A surface that mixes exposed tryptophans and leucines with arginines and free backbone groups poses a double problem: a binder must cover the greasy parts while giving the polar ones partners as good as the water they lose. Here the surface belongs to a LysM domain-containing protein from an Acidobacteriota bacterium, and the binder is an antibody Fv. All structures and binding effects described come from computation, not experiment.

Target: MPNPNLLEVGSQIVVPASVAPPRAPTKYTVGPGDTLWTIAQRQLHRSSCWSCIARANPELRDANLLHEGQVLLIPASCQP

Starting design: VH: EVQLVESGGGLVQPGGSLRLSCAASGFTFSSSEMNWVRQAPGKGLEWVANIEQSEGYTYYVDSVRGRFTISRDNAKNSLYLQMNSLRAEDTAVYYCARNSPPTSLYSPPTIDYWGQGTLVTVSS VL: DIQMTQSPSTLSASVGDRVTITCRASQSIDIQLAWYQQKPRKAPKLLIYKASTLQSGVPSRFSGSGSGTEFTLTISSLQPDDFATYYCQQSVDLPYTFGGGTKVEIK

Co-folded model of the target and the binder:
Amino acid sequence: MPNPNLLEVGSQIVVPASVAPPRAPTKYTVGPGDTLWTIAQRQLHRSSCWSCIARANPELRDANLLHEGQVLLIPASCQP
Amino acid sequence: EVQLVESGGGLVQPGGSLRLSCAASGFTFSSSEMNWVRQAPGKGLEWVANIEQSEGYTYYVDSVRGRFTISRDNAKNSLYLQMNSLRAEDTAVYYCARNSPPTSLYSPPTIDYWGQGTLVTVSS
Amino acid sequence: DIQMTQSPSTLSASVGDRVTITCRASQSIDIQLAWYQQKPRKAPKLLIYKASTLQSGVPSRFSGSGSGTEFTLTISSLQPDDFATYYCQQSVDLPYTFGGGTKVEIK
Repeated sequence: MPNPNLLEVGSQIVVPASVAPPRAPTKYTVGPGDTLWTIAQRQLHRSSCWSCIARANPELRDANLLHEGQVLLIPASCQP
Repeated sequence: EVQLVESGGGLVQPGGSLRLSCAASGFTFSSSEMNWVRQAPGKGLEWVANIEQSEGYTYYVDSVRGRFTISRDNAKNSLYLQMNSLRAEDTAVYYCARNSPPTSLYSPPTIDYWGQGTLVTVSS
Repeated sequence: DIQMTQSPSTLSASVGDRVTITCRASQSIDIQLAWYQQKPRKAPKLLIYKASTLQSGVPSRFSGSGSGTEFTLTISSLQPDDFATYYCQQSVDLPYTFGGGTKVEIK
């Protein structure tokens, strides 16, 4: 049997906070067809975390900013 | 005009397998995430699976994870659902559905076009 | 998972009536709610997305409102073509989830 301290919720394995150290923020380069929702789903495992990514990257509010190839800060955790 | 045409449905016994196909036309297929959504006879809609614009990222409802595999072939404008270990509760009309292609980082997901569906009946 | 609750499950109405269908989410989905119309043996058709934005080609008698957890679909003057089943759907998190549907029937 797998380790009983591992919890599986949806398509993810959830590790309780007391078992794993906090993750550091990471960088993500925007690819073709990406949205904040797909990036949040891939990087934070919840599409609703798109709002946390938006808050961590305030320059995204600039309408003239090119997005493909742009580097985003992905926060270590998210409470959407 | 956007068209999605499902095929491959039929009658299958419990424990059996079936492969559904969806032929897409009228839009740039590789620009859209694709979904399978099912509807049991006389019942409501249930999302089953999603695949992003390429084959690398797939997502499933819990009841089918490990049994169903969504895939796509962008060169053929085709979406697939491989269904293994079928159960009676998988009986449904299966719809191919696209997410509208995003226009910016701020494009939320929206299912905007559906095929007409293909019936899968799982019966002993 | 986010639970979507629709009411009523069935609604009887006459041509010309104002019809209101409600949808409640078990947690906030902001405005990431869509409404679909489905006729018997037909695929669903998108009516409204982002809670209140009308899809191209949908008659203006359809409107949507709400945010957070409470949403409504309104048909201002029911037409014969509007007798169908209506579903709400959230797209803020996977799995996408639908309400149980509201069947609008002729009185």

Numbering is sequential along each chain. H: marks the antibody's heavy chain and L: its light chain; unprefixed residues are the target's. Each mutant is made from the running best, initially the starting design.

The first mutant is H:P102→S + H:S104→K + H:P109→I, all in CDR-H3. H:P102 rests on G33 and T35, H:S104 grazes D34 and T35, and H:P109 lies against W37. Versus the running best, this variant is probably a far weaker binder. No reliable pose emerges; losing two prolines may loosen the loop.

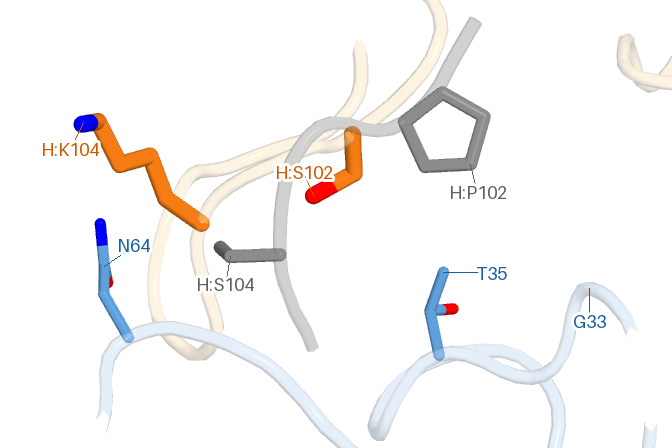
H:S104→K and H:P102→S near G33, T35 and N64, with old side chains gray, new ones orange and target residues blue. Dashes in these pictures mark polar contacts in a single prediction; the text goes by what most predictions agree on, which may be fewer bonds.

In H:Y57→F + L:Q32→E + L:D93→N, the tyrosine leans on R42 and the glutamine on W37, while the aspartate pairs with R46 and hydrogen-bonds to S47 and S48. The combination is likely a setback. The pose shifts and L:E32 leaves W37. Neutral L:N93 keeps the hydrogen bonds but loses the salt bridge, a plausible cost.

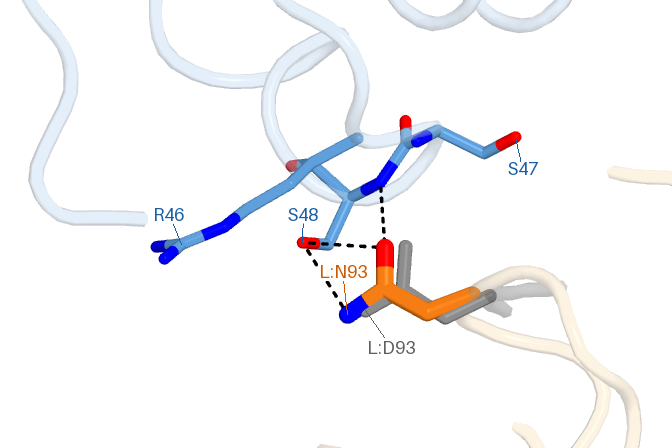
L:D93→N beside R46, S47 and S48.

H:S107→L + H:P108→V replaces a serine that brushes T35 and W37 and a proline lying on W37. Per the model, this probably impairs recognition of the target. The pose is too uncertain to show why.

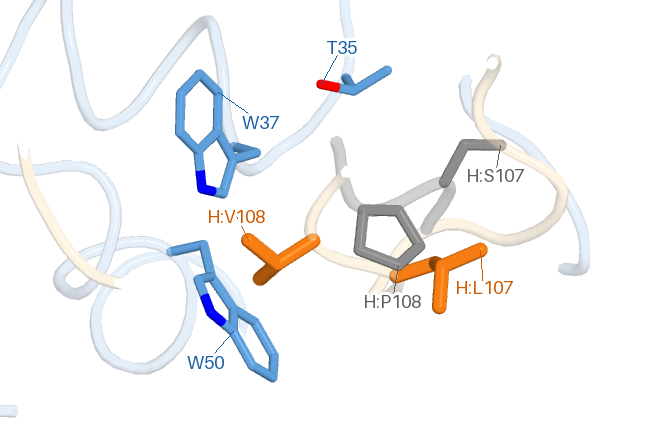
H:P108→V and H:S107→L near T35, W37 and W50.

H:E52→D + H:P109→D alters the CDR-H2 glutamate that touches T38 and forms a salt bridge with R42, along with the other proline on W37. This variant is probably a much weaker binder than the running best. It finds no dependable pose. Aspartate, one carbon shorter than glutamate, may not reach R42.

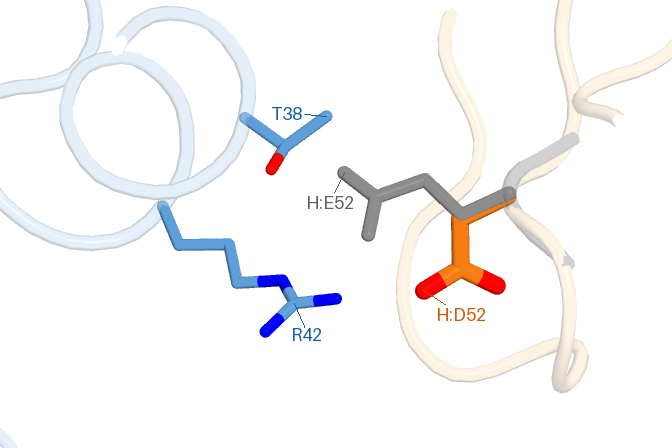
H:E52→D with T38 and R42, the mutant overlaid on the earlier pose.

H:E52→D + H:L105→S takes that same R42 partner together with a leucine that contacts V30, T35, L36, L60 and H67 and shares a backbone hydrogen bond with L36. The pair is likely a step backward. Its placement is unresolved, but serine would supply little of leucine's nonpolar surface.

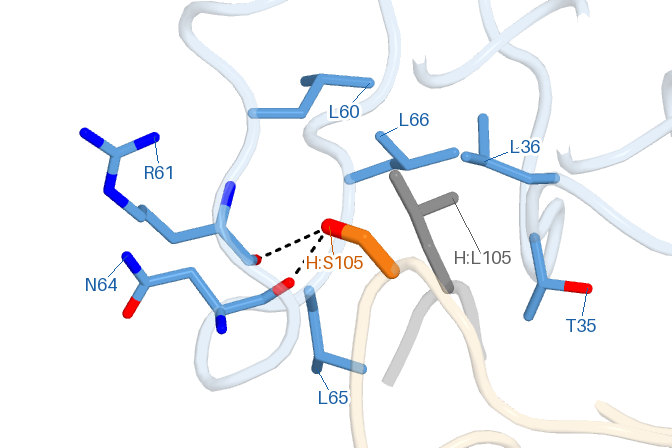
H:L105→S amid T35, L36, L60 and N64.

H:Y59→R + H:L105→Y exchanges a CDR-H2 tyrosine resting on Q41 and the leucine beside L36 and L60. The model suggests impaired recognition. No pose is trustworthy; the ring may fit the leucine's site poorly, or the arginine may be repelled by R42.

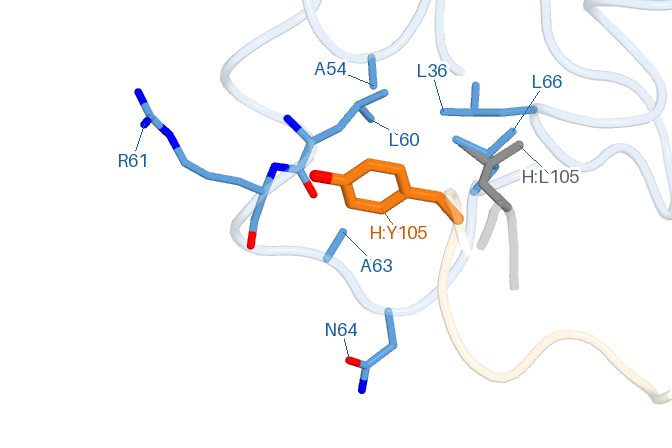
H:L105→Y near L36, A54, L60 and L66.

H:Y57→S + H:L105→Y combines the same leucine substitution with removal of the ring against R42. Relative to the running best, predicted binding is far weaker. Again the pose is undefined, and uncovering R42 may add to any misfit at H:105.

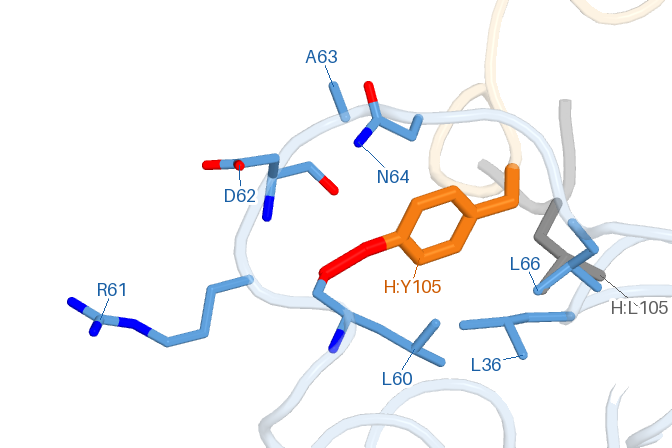
H:L105→Y near L36, L60, R61 and N64.

H:Y59→L + H:L105→I puts new aliphatic side chains at the Q41 contact and in the L36–L60 patch. This is likely a setback. H:L59 hardly reaches Q41. H:I105 keeps L36 and L60 but trades its other neighbours for N64, L65 and L66, and L:D93 loses its salt bridge. Even an isomer of leucine may seat the loop differently.

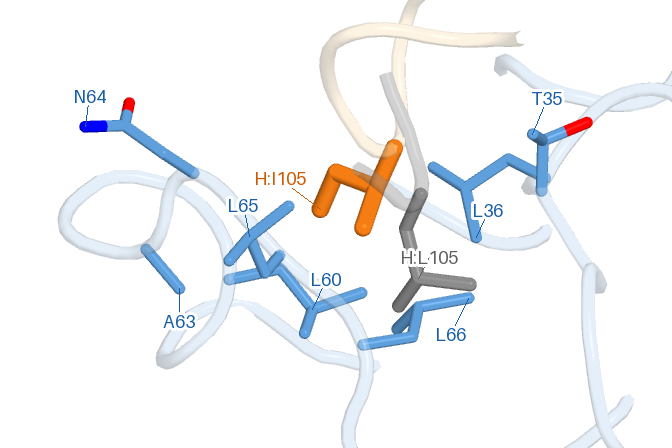
H:L105→I among L36, L60, N64, L65 and L66.

H:Y57→W + H:S104→T enlarges the ring on R42 and the serine skimming D34 and T35. Per the model, recognition probably suffers. H:W57 still covers R42, H:T104 meets N64, and H:Y106 gains contacts with W37 and W50. These contacts do not explain the decline.

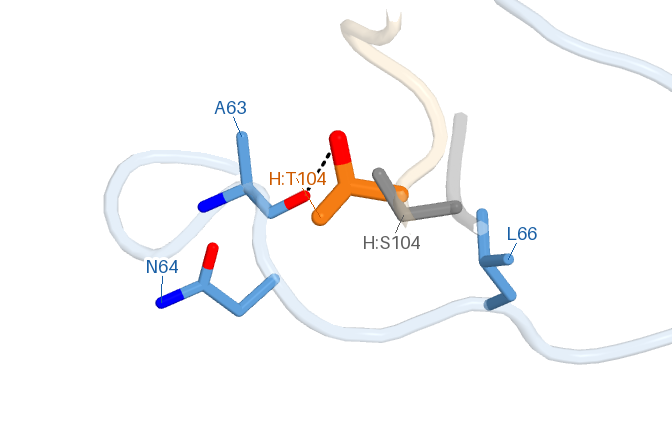
H:S104→T beside A63, N64 and L66.

H:E33→Q + H:Q53→S + H:Y59→R changes two residues that only skim T38 and G33, respectively, and the tyrosine on Q41. Versus the running best, this variant is probably the weaker binder. The pose moves: H:S53 hydrogen-bonds to the P32 backbone, but H:R59 abandons Q41 for the edge of R42, and H:E52 nears D34. Those like-charge encounters may contribute.

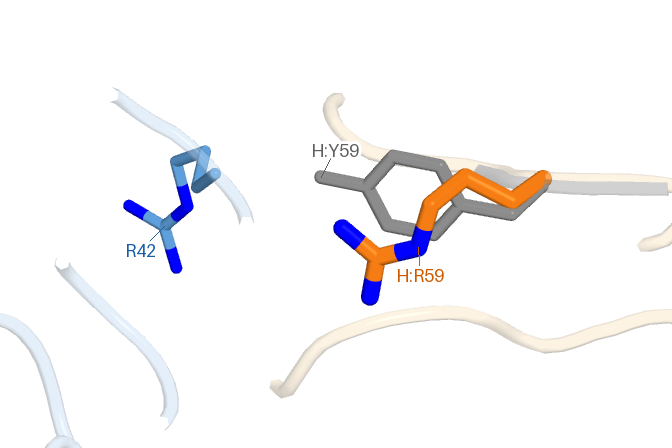
H:Y59→R near R42, the earlier binder overlaid on the new pose.

H:S104→V + L:L94→V affects the serine near D34 and T35 and a CDR-L3 leucine that touches Q41. It is likely a major setback. No convincing pose forms; the shorter L:V94 may miss Q41, or H:104 may disfavor a nonpolar group.

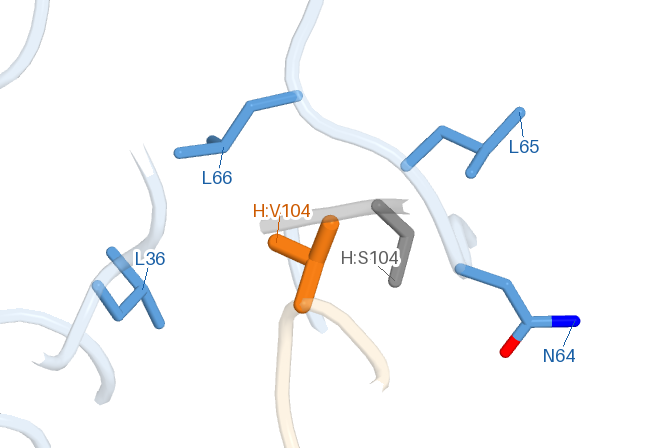
H:S104→V near L36, N64, L65 and L66.

H:Y106→E + L:Q32→E replaces a tyrosine that lies on L36 and L60, hydrogen-bonding to the L60 backbone, and the glutamine on W37. Per the model, this probably leaves recognition about intact, and the running best stays. In a shifted pose, L:E32 disengages, H:E106 meets W50, and H:L105 swaps its backbone bond from L36 to N64. New contacts may offset the lost ones.

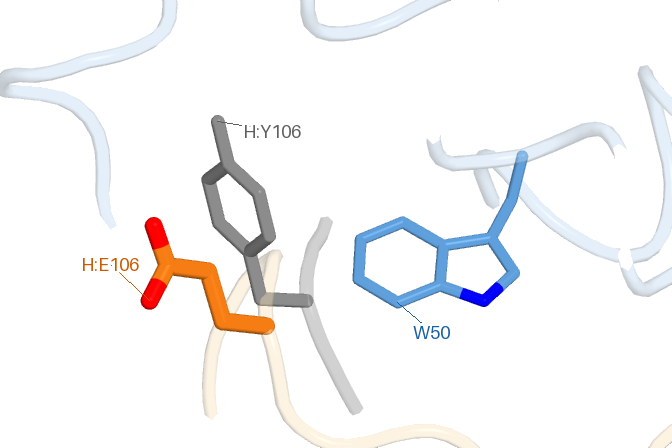
H:Y106→E beside W50, the earlier binder overlaid on the new pose.

H:P102→G + L:D93→G strips the proline on G33 and T35 and the aspartate serving R46, S47 and S48. The variant is probably a far weaker binder than the running best. It has no settled pose, perhaps because glycine removes contacts and adds flexibility in both loops.

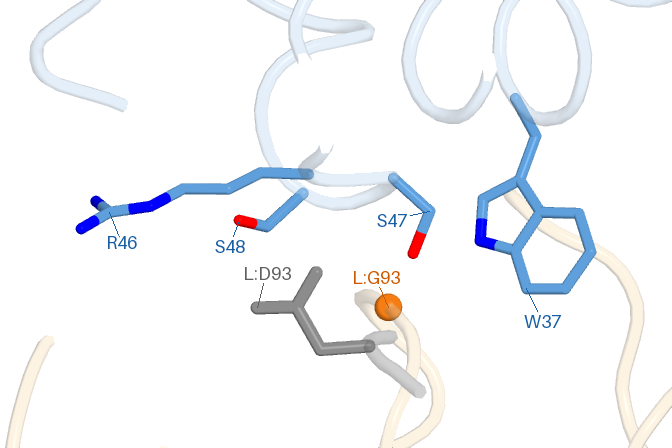
L:D93→G near W37, R46, S47 and S48.

H:S100→T + H:Y106→W changes a serine with no lasting target contact and the tyrosine on L36 and L60. This is likely an improvement, and it becomes the running best. H:W106 retains both leucines and the L60 backbone bond and adds A54. The larger ring plausibly covers more of the nonpolar patch, although H:T100, still out of contact, could help indirectly.

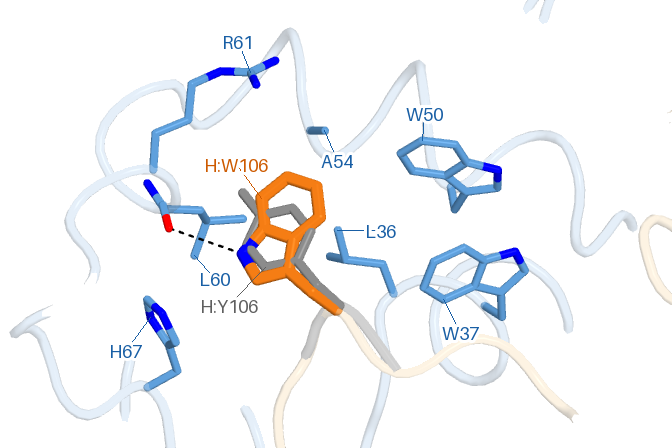
H:Y106→W among L36, W50, A54 and L60.

H:L105→H + L:V92→S substitutes the leucine spanning V30, L36 and L60 and a valine that holds S48 through packing and a backbone bond. The prediction is poorer recognition. H:H105 turns to D34, N64, L65 and L66, H:W106 loses its hydrogen bond, and L:S92 keeps only the backbone bond. Polar replacements seem to forfeit useful packing.

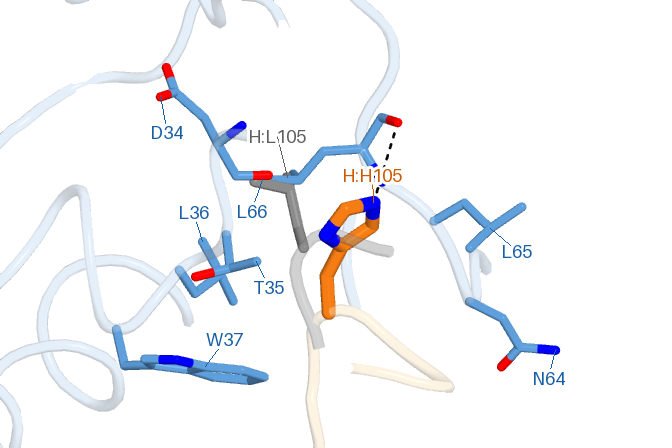
H:L105→H near D34, L36, N64, L65 and L66.

H:E52→D + H:Y59→R + L:D93→Y alters the partners of R42, Q41 and R46. Against the running best, binding is expected to be much weaker. No credible pose appears, consistent with endangering both salt bridges while adding positive charge.

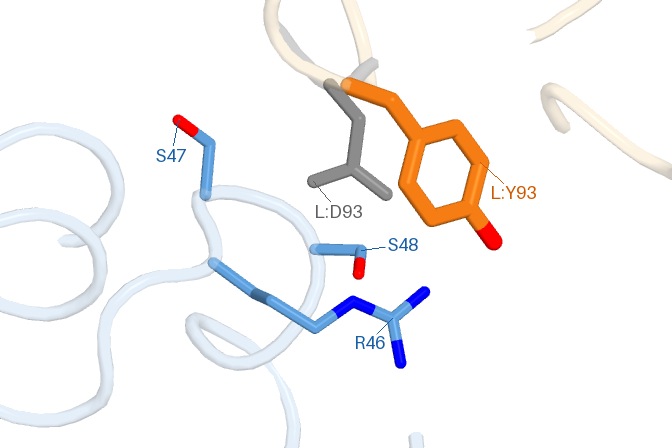
L:D93→Y with R46, S47 and S48, the mutant overlaid on the earlier pose.

H:E33→Q + H:S104→D + H:P108→E changes the light contacts with T38 and with D34 and T35, plus a proline on W37. This is likely an improvement, and all three changes are carried forward. Each new residue touches what its predecessor did, so their contacts offer no explanation. An extra net negative charge might suit this arginine-bearing site.

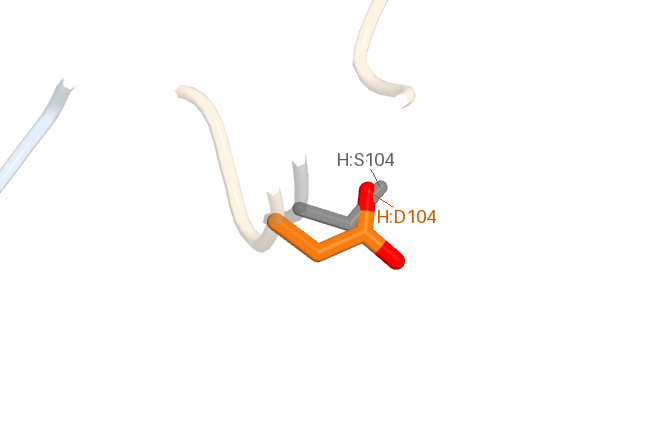
H:S104→D, with no target residue close enough to be drawn.

H:Y59→F + H:D104→L + H:P109→Y replaces the tyrosine on Q41, the aspartate skirting D34 and T35, and the remaining proline on W37. Per the model, this probably impairs recognition severely. The pose is indeterminate; as with other replacements of H:P109, the loop may lose its shape.

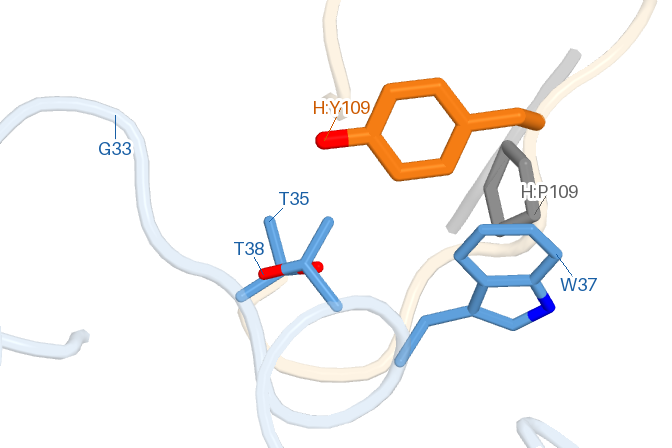
H:P109→Y near G33, T35, W37 and T38.

The overall best is therefore H:E33→Q + H:S100→T + H:S104→D + H:Y106→W + H:P108→E, predicted to bind far better than the starting design. In its confidently modelled interface, H:W106 also reaches W50, and L:Q32 hydrogen-bonds to W37 and W50.

Final design: VH: EVQLVESGGGLVQPGGSLRLSCAASGFTFSSSQMNWVRQAPGKGLEWVANIEQSEGYTYYVDSVRGRFTISRDNAKNSLYLQMNSLRAEDTAVYYCARNTPPTDLWSEPTIDYWGQGTLVTVSS VL: DIQMTQSPSTLSASVGDRVTITCRASQSIDIQLAWYQQKPRKAPKLLIYKASTLQSGVPSRFSGSGSGTEFTLTISSLQPDDFATYYCQQSVDLPYTFGGGTKVEIK

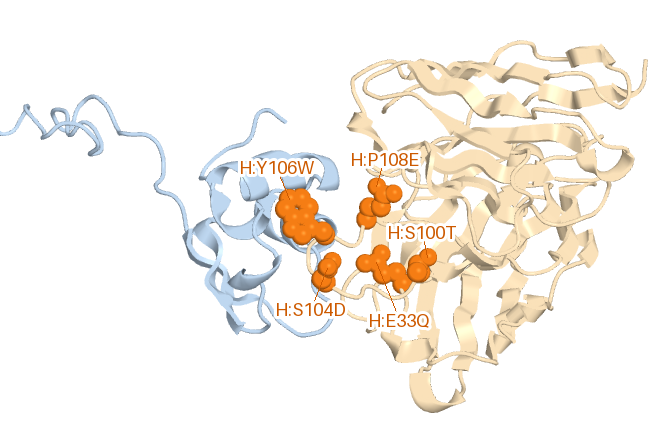
The whole final complex, target pale blue and binder pale orange, with side chains that differ from the start as orange spheres.

The predictions favor a nonpolar centre with acidic flanks, although no change was tested alone. At the centre they favor leucine at H:105 against L36, and tryptophan at H:106 across L36, W50, A54 and L60, though a mutant with glutamate there holds level. On the flanks they favor glutamate at H:52 for R42 and aspartate at L:93 for R46, S47 and S48. Tyrosines at H:57 and H:59 cover R42 and Q41, prolines at H:102 and H:109 meet T35 and W37, and the amide of L:Q32 serves both target tryptophans. H:104 and H:108 accept acidic side chains.

The changes to avoid are those recurring in mutants predicted to be weaker: replacing H:L105, H:P102, H:P109 or either CDR-H2 tyrosine, shortening H:E52, removing the charge of L:D93, and placing a nonpolar or basic residue at H:104.